# Designing a minibinder against a copper(I)-binding protein

The target is a copper(I)-binding protein from Oceanospirillaceae.

Target sequence: MKRALATLTTLLLASSLQAADVDVVEPYARATAPGQMNSAAFMQLTNKGDATRLTGASSSAAEVVELHTHQHDQGVMRMRQVEAIDLPANETTTLAPGGLHIMLIGLPQPLAAGSSIELNLEFEDGDTRTLQVPVQMVMPGGMSHGNNSHNMQN

Starting binder sequence: GELPAGEVEMMFAGVLKEVEKNGMSLAEAREYFRKVFRKKYPKASEAFFEHAWLMYLDYYAEKNQ

Structure prediction before any mutation:
Amino acid sequence: MKRALATLTTLLLASSLQAADVDVVEPYARATAPGQMNSAAFMQLTNKGDATRLTGASSSAAEVVELHTHQHDQGVMRMRQVEAIDLPANETTTLAPGGLHIMLIGLPQPLAAGSSIELNLEFEDGDTRTLQVPVQMVMPGGMSHGNNSHNMQN
Amino acid sequence: GELPAGEVEMMFAGVLKEVEKNGMSLAEAREYFRKVFRKKYPKASEAFFEHAWLMYLDYYAEKNQ
Repeated sequence: MKRALATLTTLLLASSLQAADVDVVEPYARATAPGQMNSAAFMQLTNKGDATRLTGASSSAAEVVELHTHQHDQGVMRMRQVEAIDLPANETTTLAPGGLHIMLIGLPQPLAAGSSIELNLEFEDGDTRTLQVPVQMVMPGGMSHGNNSHNMQN
Repeated sequence: GELPAGEVEMMFAGVLKEVEKNGMSLAEAREYFRKVFRKKYPKASEAFFEHAWLMYLDYYAEKNQ
């Protein structure tokens, strides 16, 4: 029945989908400046199984968590939400500044460099991963993640 | 949110130059960016400002790749 495939039968047929065999490599979140309301998280997703998709994420550190991309079209820049991130079989998909990323929207508390947040990833098959994601400082003229400076100046 | 790419890139490049020239902290850079952004887009919402700030940080991070 085609209608069953769109709802509950799809969930039952999804039980024939394998649990996601995806390793999360080098996750981090960007530390915030005072008054900053949003941030982003980045990582590598190495899929060792059949093709799947990252379909959502959540965190107690943010009111809303969305999957986003940063696009440059001729003459226009935009940031936009995507419904899912494709994870091809036996490939590593990179979520990095200027590309695909996880947007953390509505931060009730600042993300302090050196702290950690919990991030829950949800995959197409309904499987989840809970991560402890270190918060790192990124500055103009400074290092990428992993800078040990207490103040990011120069 | 959607911005004219050439105009935004010029704004980001100008902010980055000033941040580096003056050795601004993250907090100082954000307040300077706010000043420049509000002058250019005085009616933009705070939500739109927050997205532009993250786009600026992505712009900077890409230059360190």

All structures and binding effects described here are computed by a model rather than measured.

Round 1. D58W, in helix 3 of the starting binder, greatly reduces predicted binding. The original aspartate forms a salt bridge with target R30 and rests against target P97 and G98. Tryptophan removes the negative charge and adds a large ring, and either change could be responsible. The model cannot place this variant reliably, so its new contacts are unknown. The starting sequence remains the working design, the best so far and the basis for the next substitution.

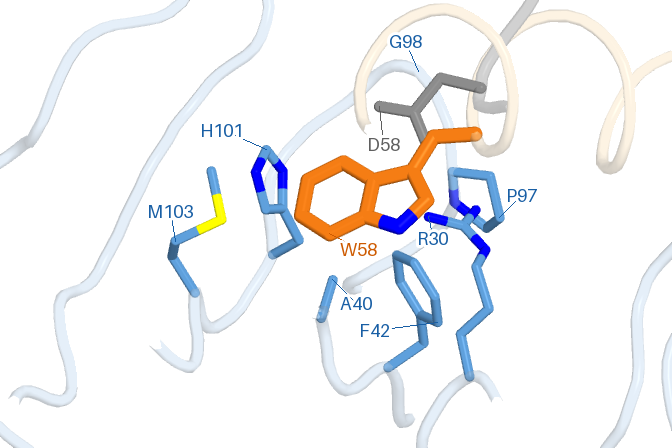
D58W overlaid on the earlier pose, with the old side chain in gray, the new one in orange and target residues, including R30, P97 and G98, in blue. These views use one predicted model apiece and draw its polar contacts as dashes; a bond that most other predictions lack is treated as absent in the text.

Round 2. With R30K in helix 2, the binder is much less likely to bind, by the model. Binder R30, which is distinct from the target arginine of the same number, lies against target A33 and Q36 and hydrogen-bonds to the backbone of G35. Lysine keeps the positive charge, yet its binding position is uncertain. This suggests that side-chain shape or hydrogen-bond geometry matters more here than charge.

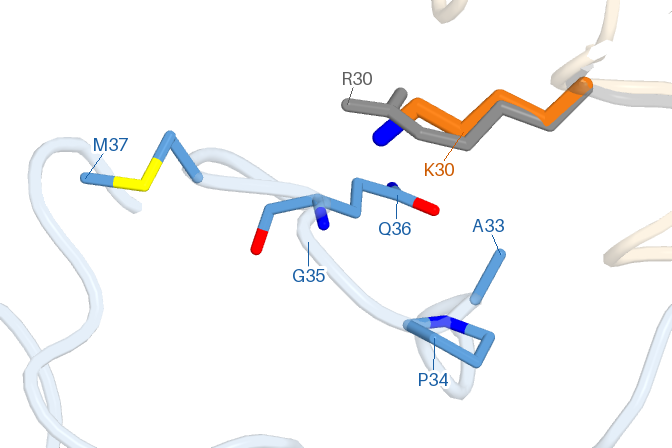
R30K overlaid on the earlier pose, beside target A33, G35 and Q36.

Round 3. The predicted effect of L57A, in helix 3, is negative. The leucine packs against target R30, a reminder that arginine offers a surface for packing as well as a charge. Alanine is probably too short to reach it, although the model gives no dependable arrangement in which to check.

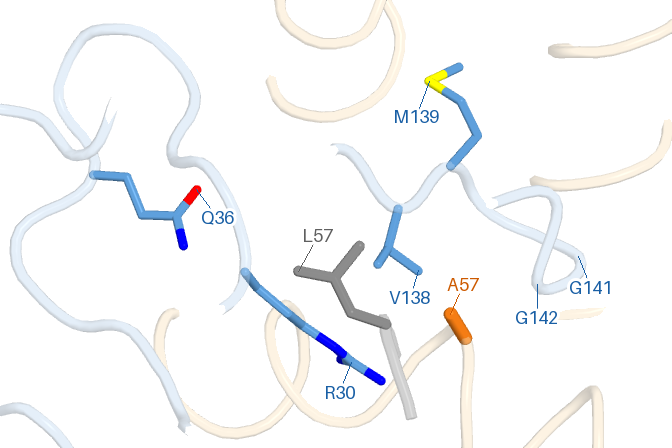
L57A with target R30, Q36, V138 and M139.

Round 4. L26E, in helix 2, is predicted to be damaging. L26 sits among target A33, M137 and M139, all nonpolar loop residues. The variant cannot be positioned with confidence, but a plausible explanation is that glutamate would have to shed water here with no charged partner to compensate.

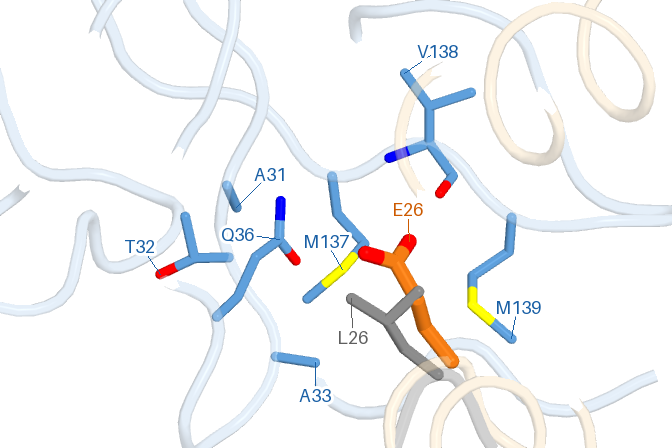
L26E overlaid on the earlier pose, near target A33, M137 and M139.

Round 5. L26R puts the opposite charge at the same position, and predicted binding is much weaker. Again, no trustworthy complex emerges. Since both charges do poorly, the patch formed by target A33, M137 and M139 appears to prefer a hydrophobic partner.

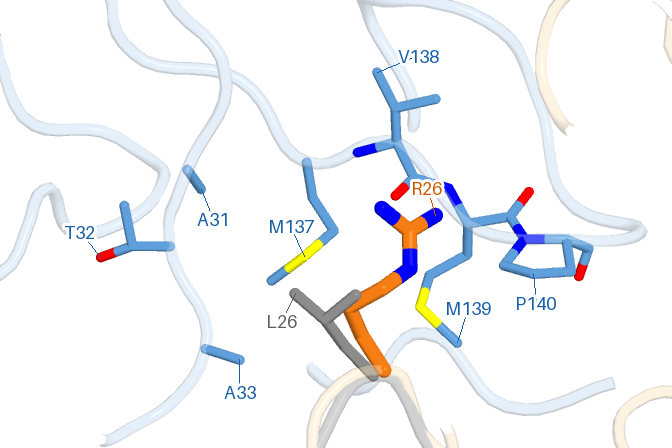
L26R overlaid on the earlier pose, near target A33, M137, M139 and P140.

Round 6. F12I, in helix 1, has a strongly negative predicted effect. F12 only grazes target M77, and the variant's placement is unresolved, so the contacts do not explain a loss this large. The ring may support the binder's own fold, and the β-branched isoleucine may fit that helix less well.

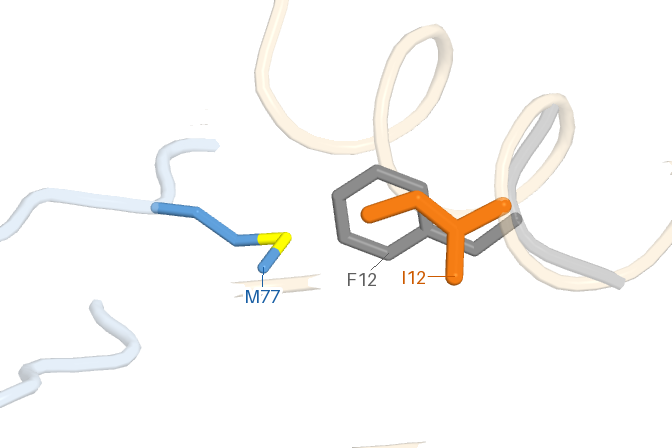
F12I overlaid on the earlier pose, next to target M77.

Round 7. Predicted binding is reduced by E50Y, in helix 3. The glutamate lies against target M37 and hydrogen-bonds to its backbone. A carboxylate is a good acceptor for a backbone NH, and the bulkier tyrosine may be unable to reproduce that geometry. The model is too unsure of this complex to show what the ring does instead.

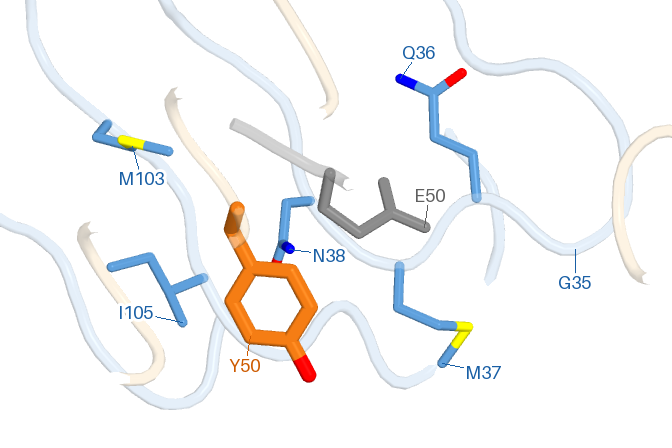
E50Y with target Q36, M37 and N38.

Round 8. H51D, in helix 3, greatly improves predicted binding. Histidine packs against target M79, whereas aspartate only brushes M79 and M103. Elsewhere, binder A5 gains a contact with target H72. Lighter contact does not readily explain the gain, though removing the ring may let the surrounding interface settle better. The H51D variant becomes the working design.

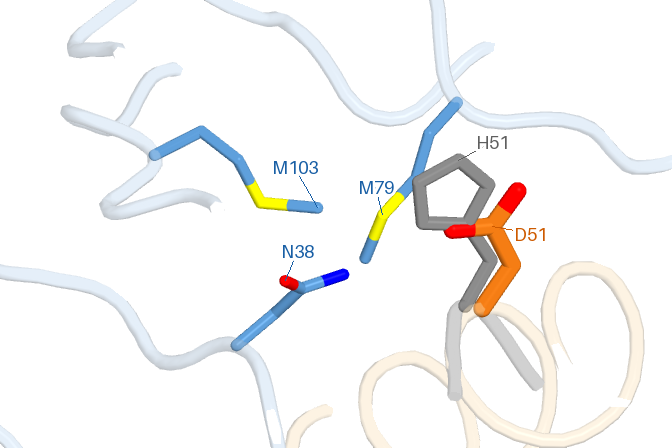
H51D with target N38, M79 and M103.

Round 9. On this new background, R30H is predicted to be highly damaging. In the working design, binder R30 still lies against target A33 and Q36, though without its earlier hydrogen bond to G35. The histidine variant has no well-defined position on the target. Its compact ring may be a poor match for the stretch of loop that arginine covers.

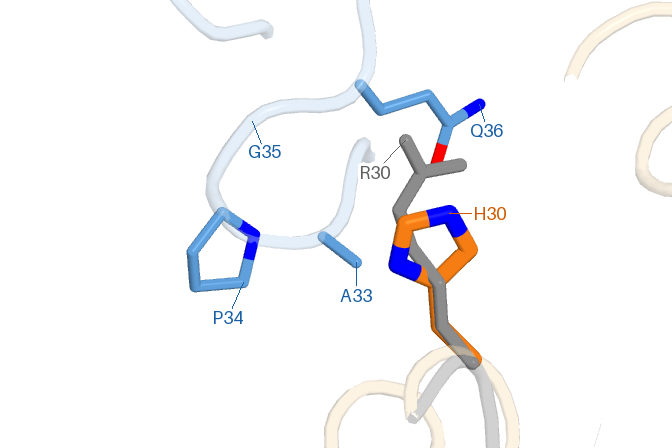
R30H overlaid on the earlier pose, beside target A33, P34, G35 and Q36.

Round 10. R30Y makes the design much more likely to bind, by the model. Tyrosine keeps the packing with target A33 and Q36, extends it to G35 and hydrogen-bonds to the G35 backbone. Glycine leaves its backbone exposed, which may suit a flat ring tipped with a hydroxyl. Other contacts adjust as well: binder F12 settles against target M77, and binder E50 reaches target Q36 and hydrogen-bonds to the N38 backbone. Binder A5 and L54 lose their packing with target M77 and M79, respectively. The working design is now R30Y/H51D.

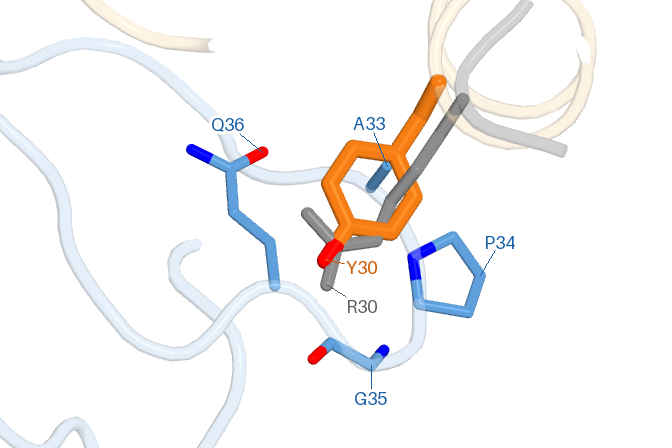
R30Y with target A33, P34, G35 and Q36.

Round 11. Predicted binding is weaker with E46L, in helix 3. The glutamate makes only glancing contact with target M37, and leucine finds no consistent partner. Farther away, binder L26, A29 and Y60 lose target M139, while binder V19 and A29 meet target P140 and binder L16 meets G141. The local contacts explain little, but the rearrangement around M139 may contribute.

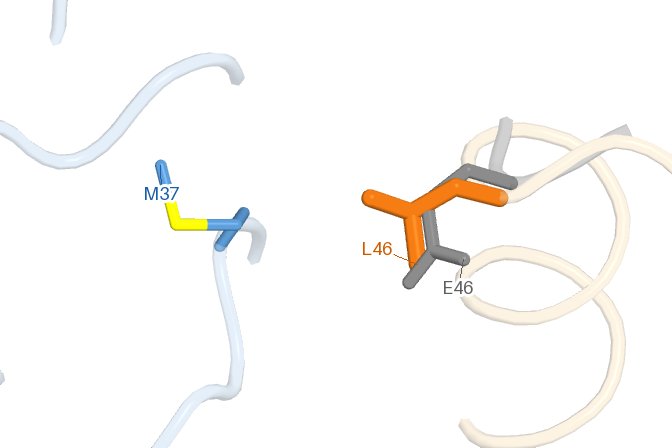
E46L next to target M37.

Round 12. L26A sharply reduces predicted binding. In the working design, leucine spans target T32, A33, M137 and M139, while alanine reaches only M139. Binder A29 also loses M139, and Y30 loses its hydrogen bond to target G35. New contacts from binder V19 and Y56 to target P140 do not make up the difference. Together with the charged variants, this suggests that position 26 needs both nonpolar character and enough bulk to bridge the target's loops.

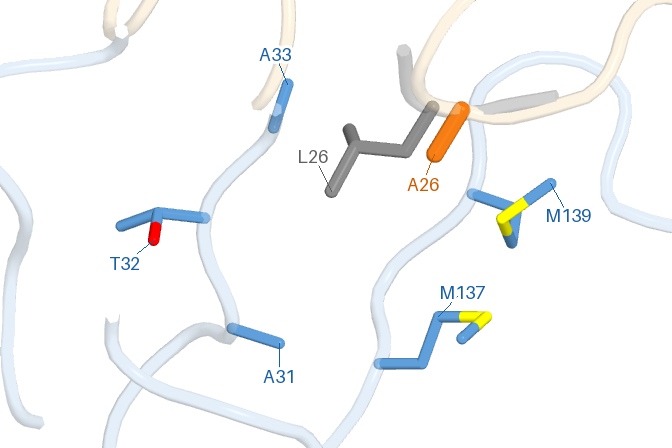
L26A with target T32, A33, M137 and M139.

Round 13. The predicted effect of D58L is strongly negative. Besides its salt bridge with target R30 and its packing with H70, P97 and G98, the aspartate by now hydrogen-bonds to H70 and the G98 backbone. Leucine merely rests against target R30 and F42. The binder also shifts, with L26 losing target M137 and M139 and V8 losing M77. A hydrocarbon side chain apparently cannot replace this polar network, despite its similar branched shape.

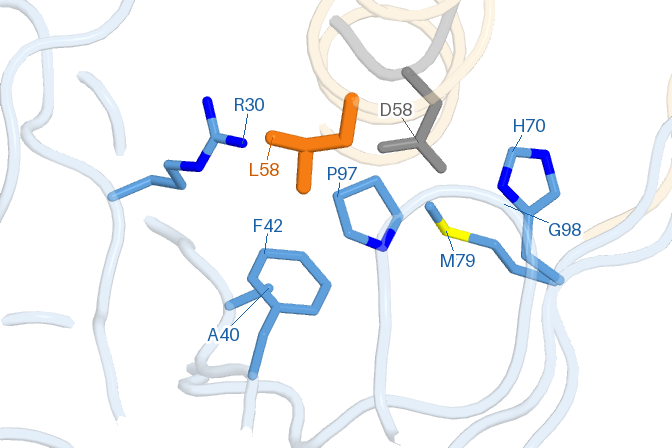
D58L with target R30, F42, H70, P97 and G98.

Round 14. E62L, toward the end of helix 3, is predicted to be advantageous. Both side chains only skim target P97 and G98, so the contacts offer no clear reason. Leucine may stabilize the helix, or removing a negative charge one turn from binder D58 may help. The substitution is carried forward, making the working design R30Y/H51D/E62L.

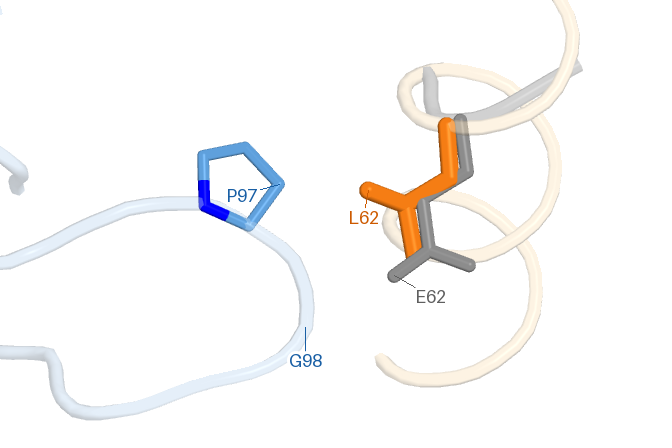
E62L beside target P97 and G98.

Round 15. With Y30S, the design is less likely to bind, by the model. Tyrosine covers target A33, G35 and Q36, whereas serine makes only faint contact with A33 and P34. Serine retains a hydroxyl, and the tyrosine's hydrogen bond to G35 is already absent from this working design. The ring's reach and packing are therefore the likelier source of its advantage.

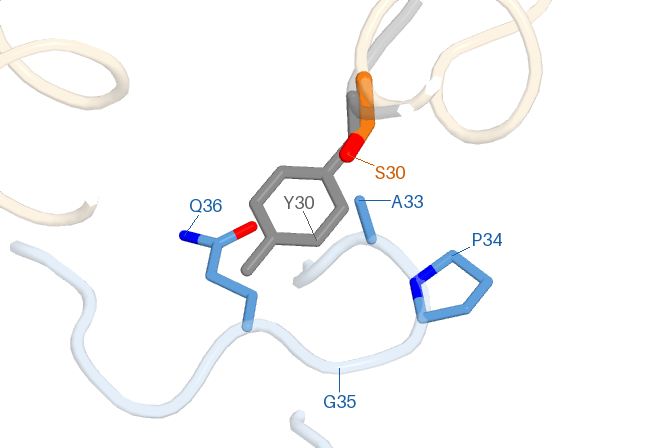
Y30S with target A33, P34, G35 and Q36.

Round 16. D58S leaves predicted binding far weaker. Serine hydrogen-bonds to target R30 and touches P97, but the salt bridge and the bonds to H70 and G98 are gone. The binder moves, with L26 and A29 losing target M139 and A61 losing P97. Polarity alone seems insufficient: the tryptophan, leucine and serine variants all point to a need for aspartate's charge and hydrogen-bond geometry.

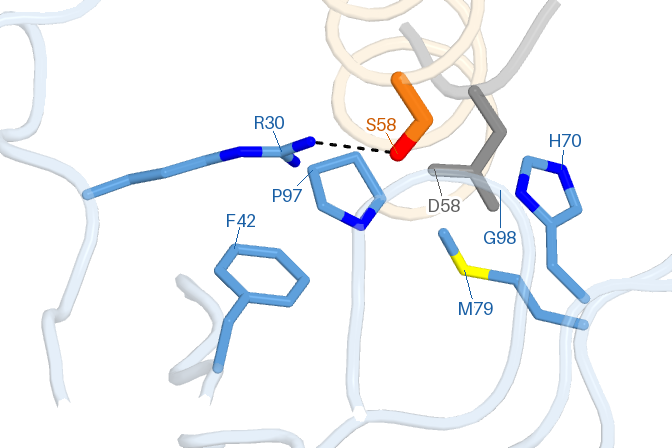
D58S with target R30, H70, P97 and G98.

Round 17. L54F, in the middle of helix 3, has a negative predicted effect. Leucine fits against target N38, S39 and M103. Phenylalanine keeps S39 and M103 but exchanges N38 for M79, and binder E50 loses its hydrogen bond to the N38 backbone. The larger ring may thus disturb a neighboring polar contact even while finding hydrophobic partners of its own.

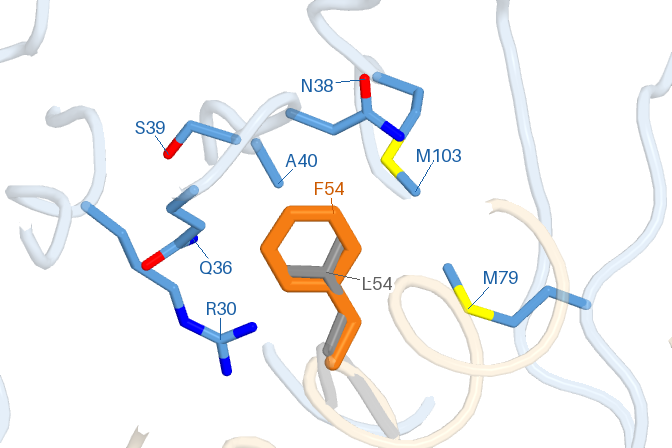
L54F with target N38, S39, M79 and M103.

Round 18. L62H is predicted to be severely damaging. Leucine lightly touches target P97 and G98, while histidine holds no stable contact. The binder changes position: L26 loses target M137 and M139, A29 loses M139, and new contacts include those of binder G1 and F48 with target M79. Such a peripheral residue's own contacts do not account for this, though histidine's lower tendency to form a helix could play a part.

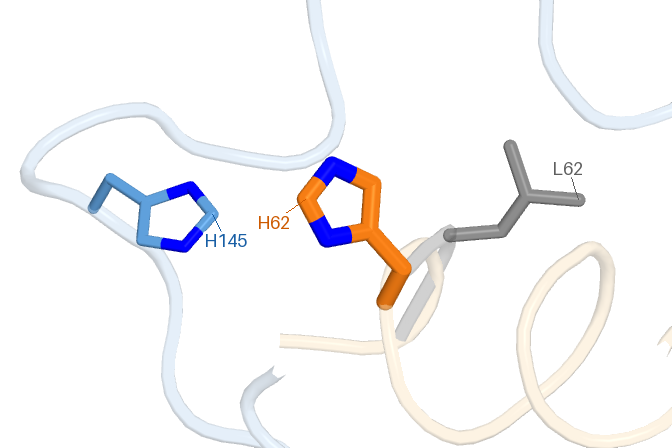
L62H with target H145, the old binder overlaid on the new pose.

Round 19. L26E, now made in R30Y/H51D/E62L, greatly reduces predicted binding. This time the variant's contacts can be read: glutamate keeps target M139 but gives up T32, A33 and M137. At target M77, binder A5 gains contact and F12 loses it. The result agrees in direction with round 4 and supports the inference that a charge is poorly suited to this largely nonpolar patch.

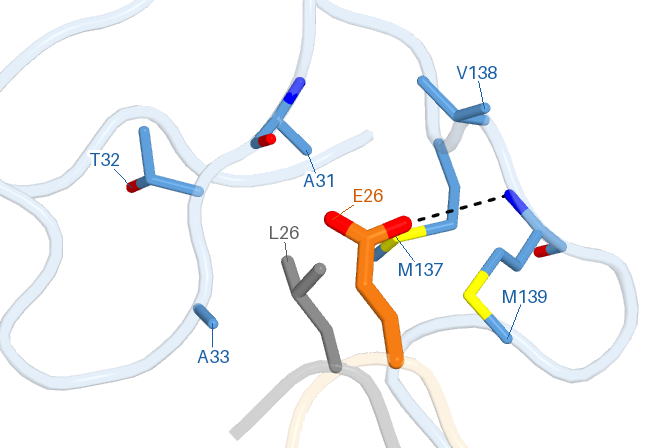
L26E with target T32, A33, M137 and M139.

The best design overall is R30Y/H51D/E62L, the working design since round 14. Its predicted binding is much stronger than that of the starting sequence, and the model is confident in its interface.

Final binder sequence: GELPAGEVEMMFAGVLKEVEKNGMSLAEAYEYFRKVFRKKYPKASEAFFEDAWLMYLDYYALKNQ

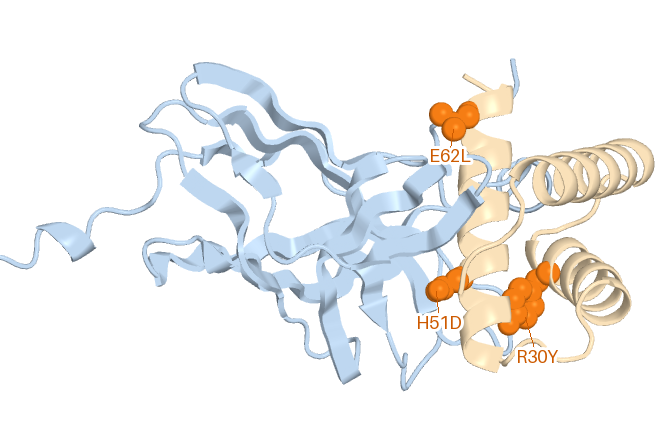
The whole final complex, with the target in pale blue, the binder in pale orange and the side chains of R30Y/H51D/E62L as orange spheres.

Against this target, the predictions favor a binder that combines a precise polar anchor with well-sized packing residues. In helix 3, the anchor is D58, whose carboxylate engages target R30, H70 and the G98 backbone. Nearby, they favor glutamate at 50 for the backbone of target M37 and N38, leucine at 54 against target N38, S39 and M103, and leucine at 57 against target R30. In helix 2, the preferred residues are leucine at 26, bridging target T32 and A33 to M137 and M139, and tyrosine at 30, lying along target A33, G35 and Q36.

The binder's N-terminal region completes the modelled interface. E2 forms a salt bridge with target R78, and the backbones of L3 and A5 hydrogen-bond to those of target M77 and G75, although these binder positions are not varied here. Positions with lighter contact also matter, for less certain reasons: the model prefers phenylalanine at 12, glutamate at 46, aspartate at 51 and leucine at 62.

The predictions disfavor losing the carboxylate at 58, placing a charge or a very small side chain at 26, and replacing the tyrosine at 30 with a basic or smaller polar residue. They also argue against shortening L57, introducing an aromatic ring at 50 or 54, and using histidine at 51 or 62.